The target was the DUF3088 domain-containing protein from Pseudomonadota.

Target sequence: MKNTLYLLKMGFSDLNYPGSLFLCPDCTLLEGVLATNPELRESTDVVYVDFDKPRKLLVDLIGEENQSLPVLVFADGQNFINDVDGILAEFAMTNGCPAKHP

Starting nanobody sequence: QVQLQESGGGLVQAGGSLRLSCAASGSDVGINYMTWYRQAPGKQREWVATMLLDGGAAYASSVEGRFTLSRDNAKNTVYLQMNSLKPEDTAVYYCNLREEDVRYWGQGTQVTVSS

Computed backbone of the complex, before any changes:
């Protein structure tokens, strides 16, 4: 069983800023970590989530109050991390992935 | 054998404080990731905070500014200082130690915050 990393789908629209496409900086950082760490990539399922709420995939898993991205859901189905710094800490311990430069 | 024992939970009024402890045996808290999770009734365990290897900490946005991690290597214990508690903080709090690919969990300590 694999952990699942939920990311905002890049190139999303936001009705508050019409005419532009966006990326989530935290999600993009994790894409970079995955791209440079093949063992982590192989051991992790990645699911892309659309920008608009409700984000039903997250709501069904971890509740309506936990719709921000990125989210790492553990394979045990019991635990999640809903903060990029917590996810980086987990990846550092699990796969020796680098920390953010200060 | 790695064992974790949480303590320090209890009933507290909103706005109050508690300090949770996680005493470890069989593994060193100073060289392993130490993480707090919490589980409210009917929900999955939510990440709360991780002690980073460089001695700093990462916090969930819902607790940042109110909760503080610390470590006492001589007692092989990590602490979660919880201030400005809210009813939404009511949960069983679990300590986790990650040693390589193995997670060790404590039994949990109940925190109940009344309004």
């Amino acid at each position: 069983m694999k952990n699942t990393l939920y990311l905002l789908k890049m190139g999303f629209s936001d009705l508050n800023y019409p005419g532009s496409l966006f990326l989530c900086p935290d999600c993009t950082l994790l894409e970079g970590v995955l791209a440079t760490n093949p063992e982590l990539r192989e051991s992790t399922d990645v699911v892309y989530v659309d920008f608009d709420k409700p984000r039903k995939l997250l709501v069904d898993l971890i509740g309506e109050e936990n719709q921000s991205l990125p989210v790492l859901v553990f394979a045990d189905g019991q635990n999640f991390i809903n903060d990029v710094d917590g996810i980086l800490a987990e990846f550092a311990m699990t796969n020796g992935c680098p920390a953010k430069h200060p | 054998q790695v064992q974790l024992q949480e303590s320090g939970g209890g009933l507290v009024q909103a706005g109050g404080s508690l300090r949770l402890s996680c005493a470890a045996s069989g593994s060193d808290v100073g060289i392993n990731y130490m993480t707090w999770y919490r589980q409210a009734p009917g929900k999955q365990r939510e990440w709360v905070a991780t002690m980073l290897l460089d001695g700093g900490a990462a916090y969930a946005s819902s607790v940042e500014g109110r909760f503080t991690l610390s470590r006492d290597n001589a007692k092989n214990t990590v602490y979660l200082q919880m201030n400005s508690l809210k009813p939404e903080d009511t949960a069983v709090y679990y300590c986790n130690l990650r040693e390589e690919d193995v997670r060790y969990w404590g039994q949990g300590t109940q925190v109940t915050v009344s309004s």

The structures and effects described here are computed by a structural model, and although likely, none has been verified by measurement.

The first design carried Tyr33→Asn / Asp101→Gln, numbered straight along the nanobody chain. In the starting design, the first incumbent, Tyr33 in CDR1 lay against the target's Met93, while Asp101 in CDR3 had no steady contact with the target. The pair was expected to be a weaker binder than the incumbent, which stayed unchanged. The model settled on no reliable placement for either new residue. A likely reason is that small, polar Asn offers Met93 much less nonpolar surface than an aromatic ring.

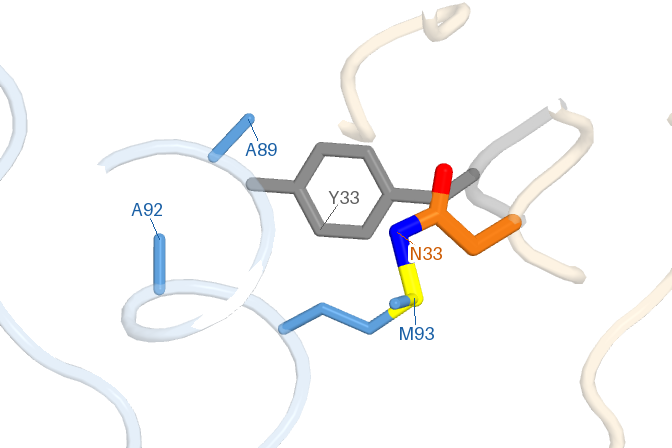
Close-up of Tyr33→Asn near target residues Ala89, Ala92 and Met93, with the old side chain in gray, the new one in orange and the target in blue. Dashes in these pictures mark polar contacts in a single prediction; the text follows the consensus of the predictions, so the two can differ.

Thr50→Trp / Arg103→Val came next. Thr50, in CDR2, rested on the target's Ala89, and Arg103, in CDR3, formed a salt bridge with the target's Glu90. This design, too, was expected to be a weaker binder, so the incumbent stood. New contacts could not be read with any confidence. Val has no charge with which to answer Glu90, which may have contributed, but the much larger Trp50 was changed at the same time.

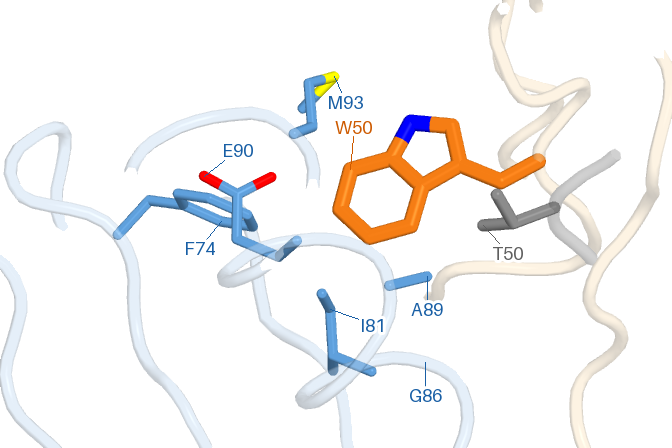
Close-up of Thr50→Trp, with target residues Phe74, Ile81, Gly86, Ala89, Glu90 and Met93 drawn.

The following design combined Tyr59→Gln / Glu99→Asp. Tyr59, in CDR2, only grazed the target's Asp83, and Glu99, in CDR3, had no steady partner there. Predicted binding was about equal to the incumbent's, and neither edit was kept. Gln59 still made just a slight contact with Asp83, and Asp99 remained without one. Both positions probably sat too far out for these changes to matter.

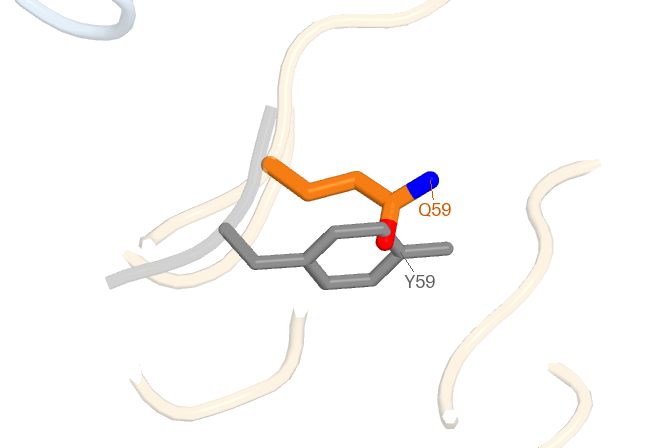
Close-up of Tyr59→Gln, where no target residue is close enough to be drawn.

Tyr33→Ile / Arg103→Asn returned to two positions with clear contacts: Tyr33 against Met93, and Arg103 paired with Glu90. The design was expected to be a weaker binder than the incumbent, and it was set aside. Neither replacement had a trustworthy placement. Ile is greasy but not aromatic, and Asn is uncharged, so either loss could have played a part.

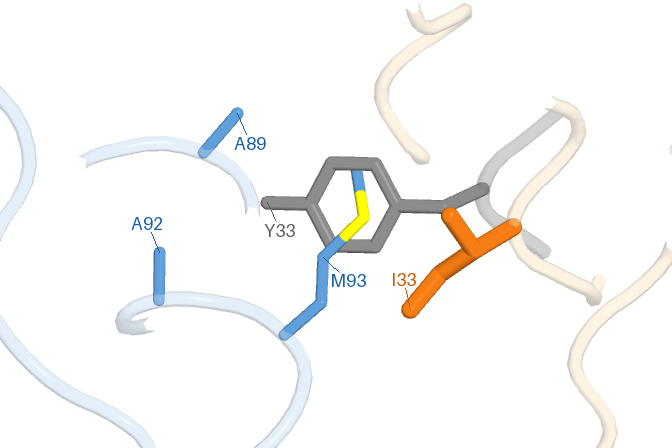
Close-up of Tyr33→Ile, with target residues Ala89, Ala92 and Met93 drawn.

In the next design, Ala58→Val / Arg103→Lys, the first residue sat in CDR2 against the target's Asp85, and the second held the salt bridge to Glu90. Its predicted affinity came out level with the incumbent's, which was retained. Val58 touched Asp85 and Ala89 only lightly, Lys103 skimmed Phe74 instead of pairing with Glu90, and Arg98 of the binder lost its contact with Met93. These losses would suggest a weaker design, so the contacts do not explain the even result.

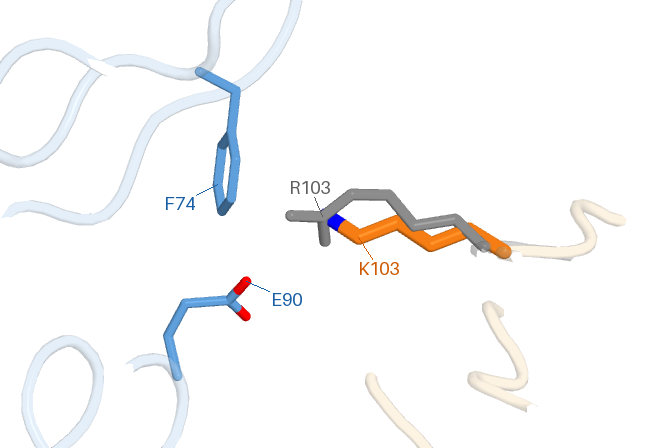
Close-up of Arg103→Lys, with target residues Phe74 and Glu90 drawn.

Leu52→Met / Gly55→Asp changed two CDR2 residues. Leu52 had only a marginal contact with Ala89, and Gly55 had no steady one. The design was expected to be a stronger binder, by a plain margin, and became the new incumbent, so both edits were carried forward. Met52 now rested firmly on Ala89, probably because its long, flexible, nonpolar side chain suited that small nonpolar residue. Asp55 still met nothing steadily, and its share of the gain could not be separated.

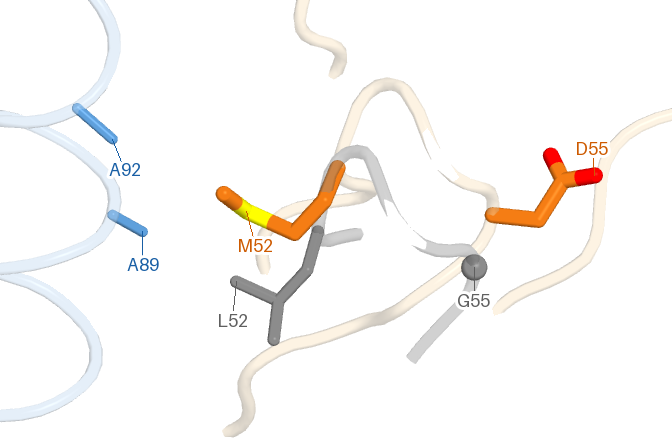
Close-up of Leu52→Met / Gly55→Asp, with target residues Ala89 and Ala92 drawn.

Against this incumbent came Tyr33→Glu / Arg98→Leu. Tyr33 lay on Met93, while Arg98, in CDR3, both touched Met93 and formed a salt bridge with Glu90. The design was expected to be a much weaker binder, and the incumbent held. Neither new side chain could be placed reliably. Putting an acidic group where an aromatic ring had met nonpolar Met93 was probably unfavorable, though the contribution of Leu98 remained unknown.

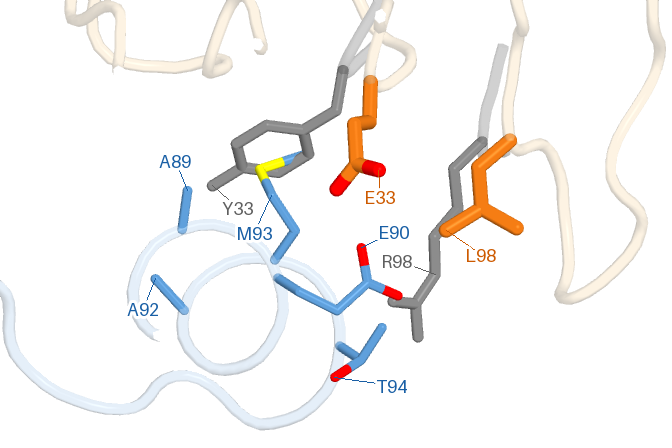
Close-up of Tyr33→Glu / Arg98→Leu, with target residues Ala89, Glu90, Ala92, Met93 and Thr94 drawn.

Tyr33→Pro / Met52→Phe altered the CDR1 contact with Met93 together with the recently introduced CDR2 contact with Ala89. A large loss of binding was predicted, and the incumbent remained in place. No dependable contacts emerged for Pro33 or Phe52. Pro lacks the aromatic ring that Tyr had set against Met93, a plausible part of the loss, but bulky Phe52 may also have mattered.

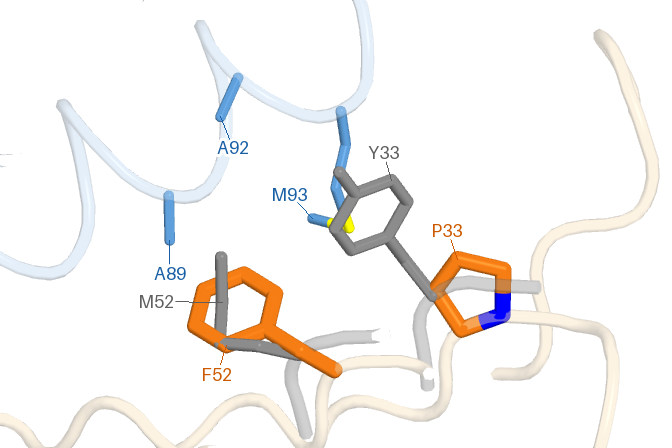
Close-up of Tyr33→Pro / Met52→Phe, with target residues Ala89, Ala92 and Met93 drawn.

Tyr33→Met / Thr50→Phe again touched both loops, with Tyr33 on Met93 and Thr50 on Ala89. This design was expected to be a far weaker binder than the incumbent, which was kept. The placement was again too uncertain to yield new contacts. Met33 is nonpolar and fairly long, so size and greasiness alone may not replace an aromatic ring here, although Phe50 clouds that reading.

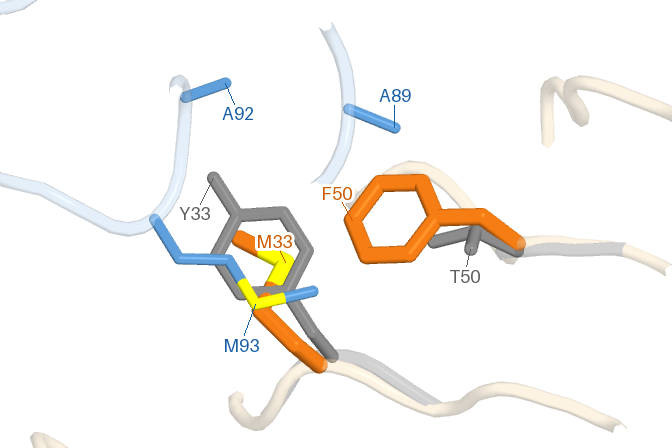
Close-up of Tyr33→Met / Thr50→Phe, laid onto the earlier design's pose, with target residues Ala89, Ala92 and Met93 drawn.

With Tyr33→Thr / Arg98→Asn, the incumbent residues at stake were Tyr33, on Met93, and Arg98, which touched Met93 and paired with Glu90. Weaker binding was predicted, and neither edit was retained. Here the model did place both: Thr33 and Asn98 each kept contact with Met93, but the salt bridge from position 98 was gone. The smaller side chains probably covered less of Met93.

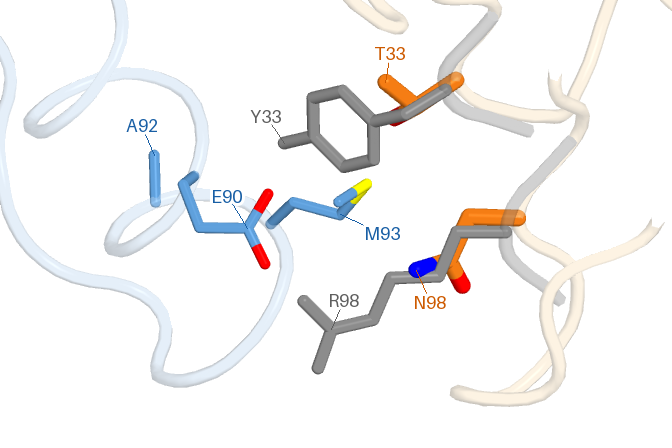
Close-up of Tyr33→Thr / Arg98→Asn, with target residues Glu90, Ala92 and Met93 drawn.

Met52→Val / Arg103→Lys changed the residue resting on Ala89 and the one that now both lay against Phe74 and formed a salt bridge with Glu90. The pair was expected to be a much weaker binder, so the incumbent was unchanged. No reliable contacts were available for Val52 or Lys103. Lys103 had left predicted binding level in an earlier pairing, and nothing visible here showed why this combination fared so differently.

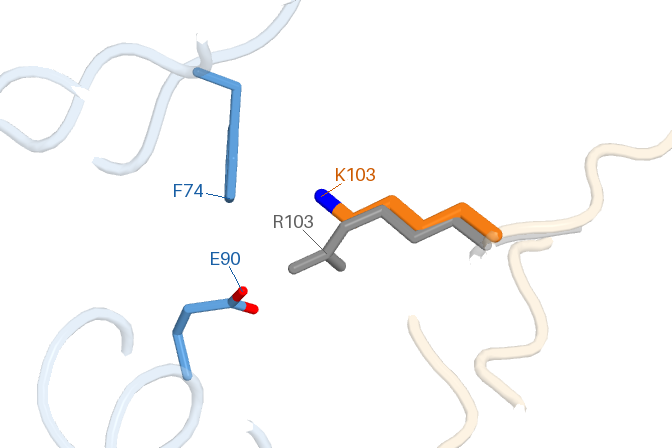
Close-up of Arg103→Lys, with target residues Phe74 and Glu90 drawn.

The next design was Met34→Ile / Arg98→Tyr. Met34, in CDR1, had no steady target contact, whereas Arg98 touched Met93 and paired with Glu90. It was expected to be a far stronger binder and replaced the incumbent, carrying both edits forward. Tyr98 lay against Met93 and Thr94, and Tyr33 gained a contact with Ala92. Arg45 of the framework gained hydrogen bonds to Gln78 and Asn79, while Gln44 lost one to the backbone of Gly77. An aromatic side chain probably suited Met93 better than a charged one, though Ile34, still without a contact, may have helped indirectly.

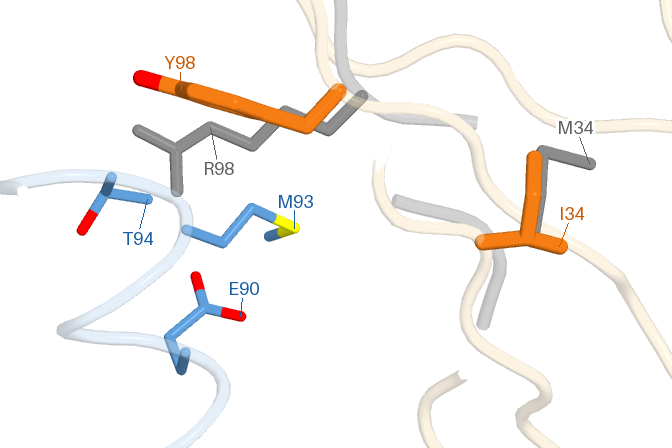
Close-up of Met34→Ile / Arg98→Tyr, with target residues Glu90, Met93 and Thr94 drawn.

Tyr33→Ile / Arg103→Ile was tried on this new incumbent, in which Tyr33 touched Ala92 and Met93, and Arg103 met Phe74 and Glu90. A much weaker binder was expected, and the incumbent survived. The model offered no firm placement for either Ile. Two nonpolar side chains could supply neither the aromatic ring at 33 nor the charge at 103, a likely but unseparated pair of losses.

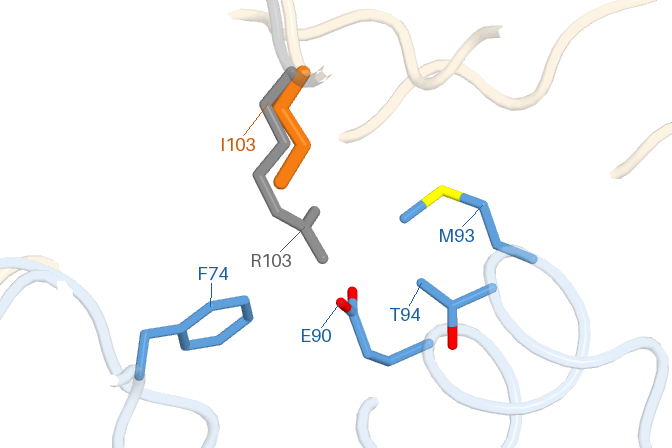
Close-up of Arg103→Ile, laid onto the earlier design's pose, with target residues Phe74, Glu90, Met93 and Thr94 drawn.

Tyr98→Gly / Arg103→Ser cut back two CDR3 side chains, one on Met93 and Thr94, the other on Phe74 and Glu90. Predicted binding fell far below the incumbent's, and both edits were dropped. Gly98 had only a trace of contact with Met93, Ser103 had none that was steady, and Tyr33 lost Ala92. Gln44 regained its hydrogen bond to the backbone of Gly77, without rescuing the design. The simplest inference is that too little side chain remained to fill this part of the interface.

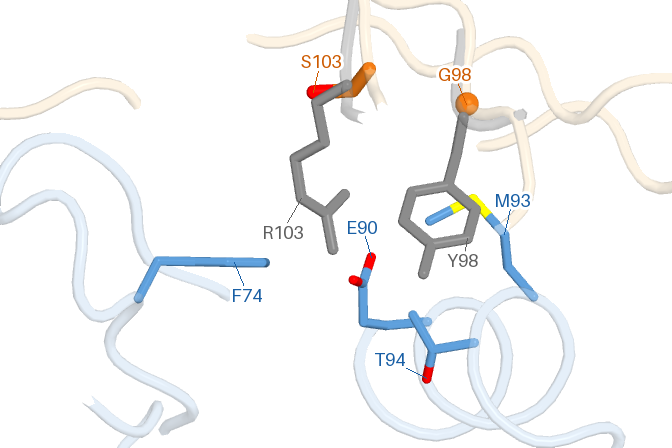
Close-up of Tyr98→Gly / Arg103→Ser, with target residues Phe74, Glu90, Met93 and Thr94 drawn.

In Thr50→Gly / Tyr98→Ala, the side chains removed had rested on Ala89 and on Met93 with Thr94. The design was expected to be a weaker binder, and the incumbent stayed. Gly50 had no steady contact and Ala98 only brushed Thr94. Tyr33 shifted its contact from Ala92 to Ala89, Leu53 of the binder reached Met93, and Gln44 again bonded to the backbone of Gly77. These gains apparently did not make up for the lost side-chain surface.

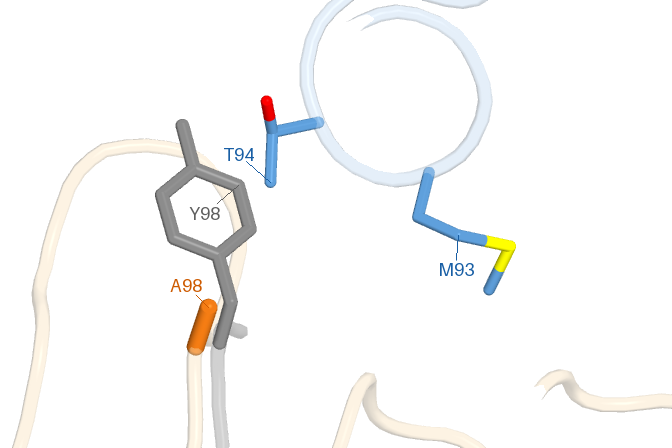
Close-up of Tyr98→Ala, with target residues Met93 and Thr94 drawn.

Tyr59→Arg / Tyr98→Phe paired the residue grazing Asp83 with the aromatic one on Met93 and Thr94. The two designs were predicted to bind about equally well, and the incumbent was left as it was. Arg59 still only skimmed Asp83, while Phe98 kept both of Tyr98's contacts. Phe differs from Tyr only by lacking the hydroxyl, so the ring probably mattered more than that group.

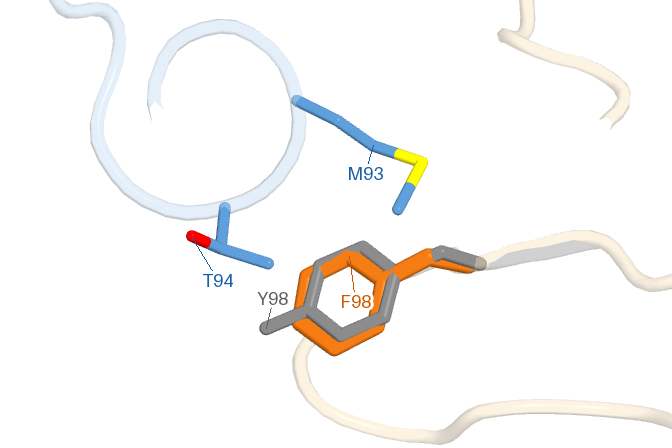
Close-up of Tyr98→Phe, with target residues Met93 and Thr94 drawn.

Tyr33→Pro / Tyr59→Met revisited the contacts with Ala92 and Met93 and the slight one with Asp83. This was expected to be a weaker binder, and the incumbent persisted. Pro33 kept Met93 but lost Ala92, and Met59 still met Asp83 only lightly. Arg45 lost its hydrogen bonds to Gln78 and Asn79, and Arg103 lost Phe74. The smaller, non-aromatic Pro probably filled the space less well.

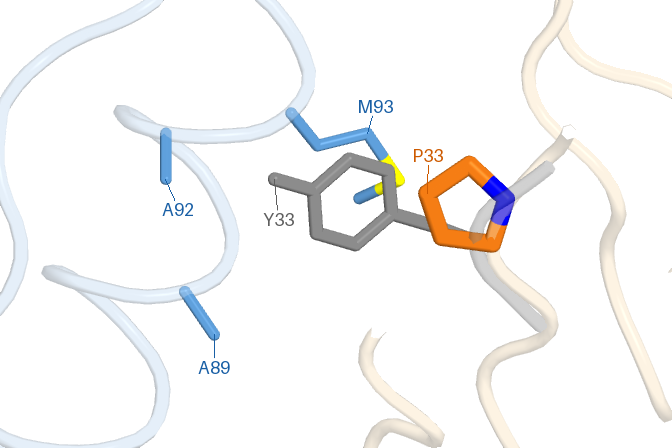
Close-up of Tyr33→Pro, with target residues Ala89, Ala92 and Met93 drawn.

Tyr33→Arg / Arg103→Tyr moved a charge into CDR1 and an aromatic ring into CDR3, at the residues touching Ala92 with Met93 and Phe74 with Glu90. Much weaker binding was predicted, leaving the incumbent in place. Arg33 stayed on Met93 and hydrogen-bonded to the backbone of Ala89, but lost Ala92. Tyr103 made a hydrogen bond to Glu90 in place of the salt bridge. A charged side chain probably fitted poorly among Ala92 and Met93.

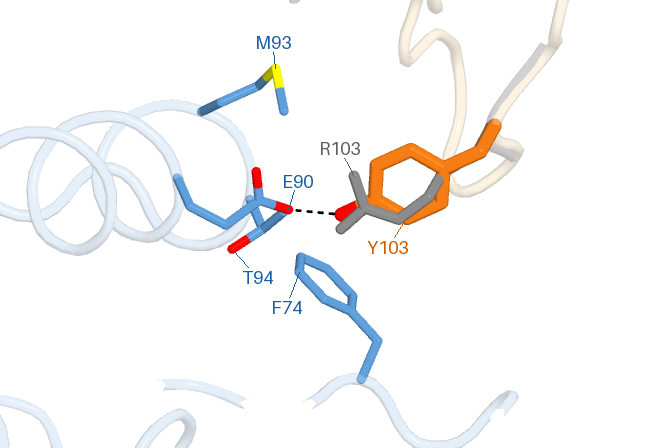
Close-up of Arg103→Tyr, paired with Tyr33→Arg, with target residues Phe74, Glu90, Met93 and Thr94 drawn.

Met52→Val / Arg103→Tyr involved the Ala89 contact and, once more, the pairing with Glu90. Predicted strength was much the same as the incumbent's, which was not replaced. Val52 met Ala89 only faintly. Tyr103 hydrogen-bonded to Glu90 and also lay against it and Met93, while framework Tyr37 gained contacts with Asn79 and Ile81 as Arg45 lost its side-chain hydrogen bonds to Gln78 and Asn79. The new contacts may have offset the lost ones.

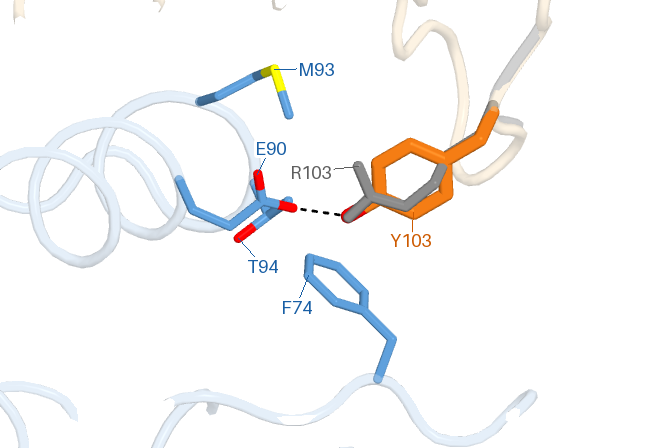
Close-up of Arg103→Tyr, paired with Met52→Val, with target residues Phe74, Glu90, Met93 and Thr94 drawn.

The overall best was therefore the incumbent carrying Leu52→Met / Gly55→Asp / Met34→Ile / Arg98→Tyr, expected to be a far stronger binder than the starting design.

Best design sequence: QVQLQESGGGLVQAGGSLRLSCAASGSDVGINYITWYRQAPGKQREWVATMMLDDGAAYASSVEGRFTLSRDNAKNTVYLQMNSLKPEDTAVYYCNLYEEDVRYWGQGTQVTVSS

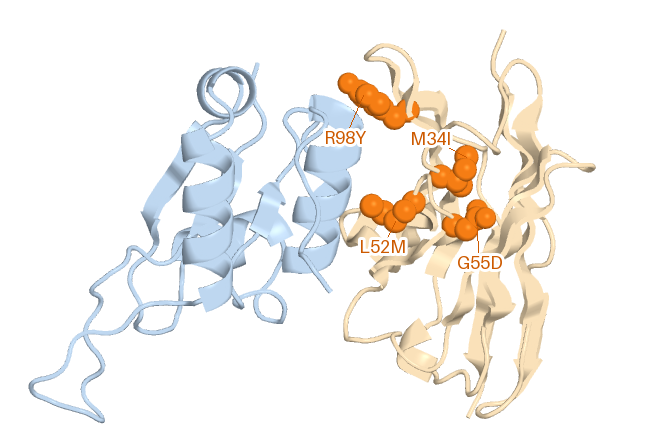
The whole final complex, with the target in pale blue, the binder in pale orange and the side chains that differ from the start as orange spheres.

The predictions favored a binder that set aromatic side chains against the target's helical patch of Ala89, Ala92, Met93 and Thr94. Tyr at 33 was the most consistent preference: small, polar, charged and non-aromatic nonpolar replacements all came with weaker predicted binding, though always alongside another edit. At 98, Tyr or Phe was favored, while Gly and Ala accompanied losses.

Near Ala89, Met at 52 came with a gain over Leu, but Val was tolerated in one pairing and not in another. Thr50 was best left alone, since Trp, Phe and Gly all appeared in weaker designs, never by themselves. At 103, the predictions favored a side chain able to engage Glu90. Arg was the safest choice, and Lys and Tyr each held level in one pairing but not in another. Val, Ile, Asn and Ser were best avoided, with the same caution about paired edits.

The framework made its own steady contribution and was never edited at its contact positions: Lys43 formed a salt bridge with Glu65, while Arg45 and Trp47 made backbone hydrogen bonds along the target strand at Gln78 and Phe80. Keeping these residues was the prudent course. Position 59, at the edge near Asp83, appeared to have little influence and left the most freedom for change.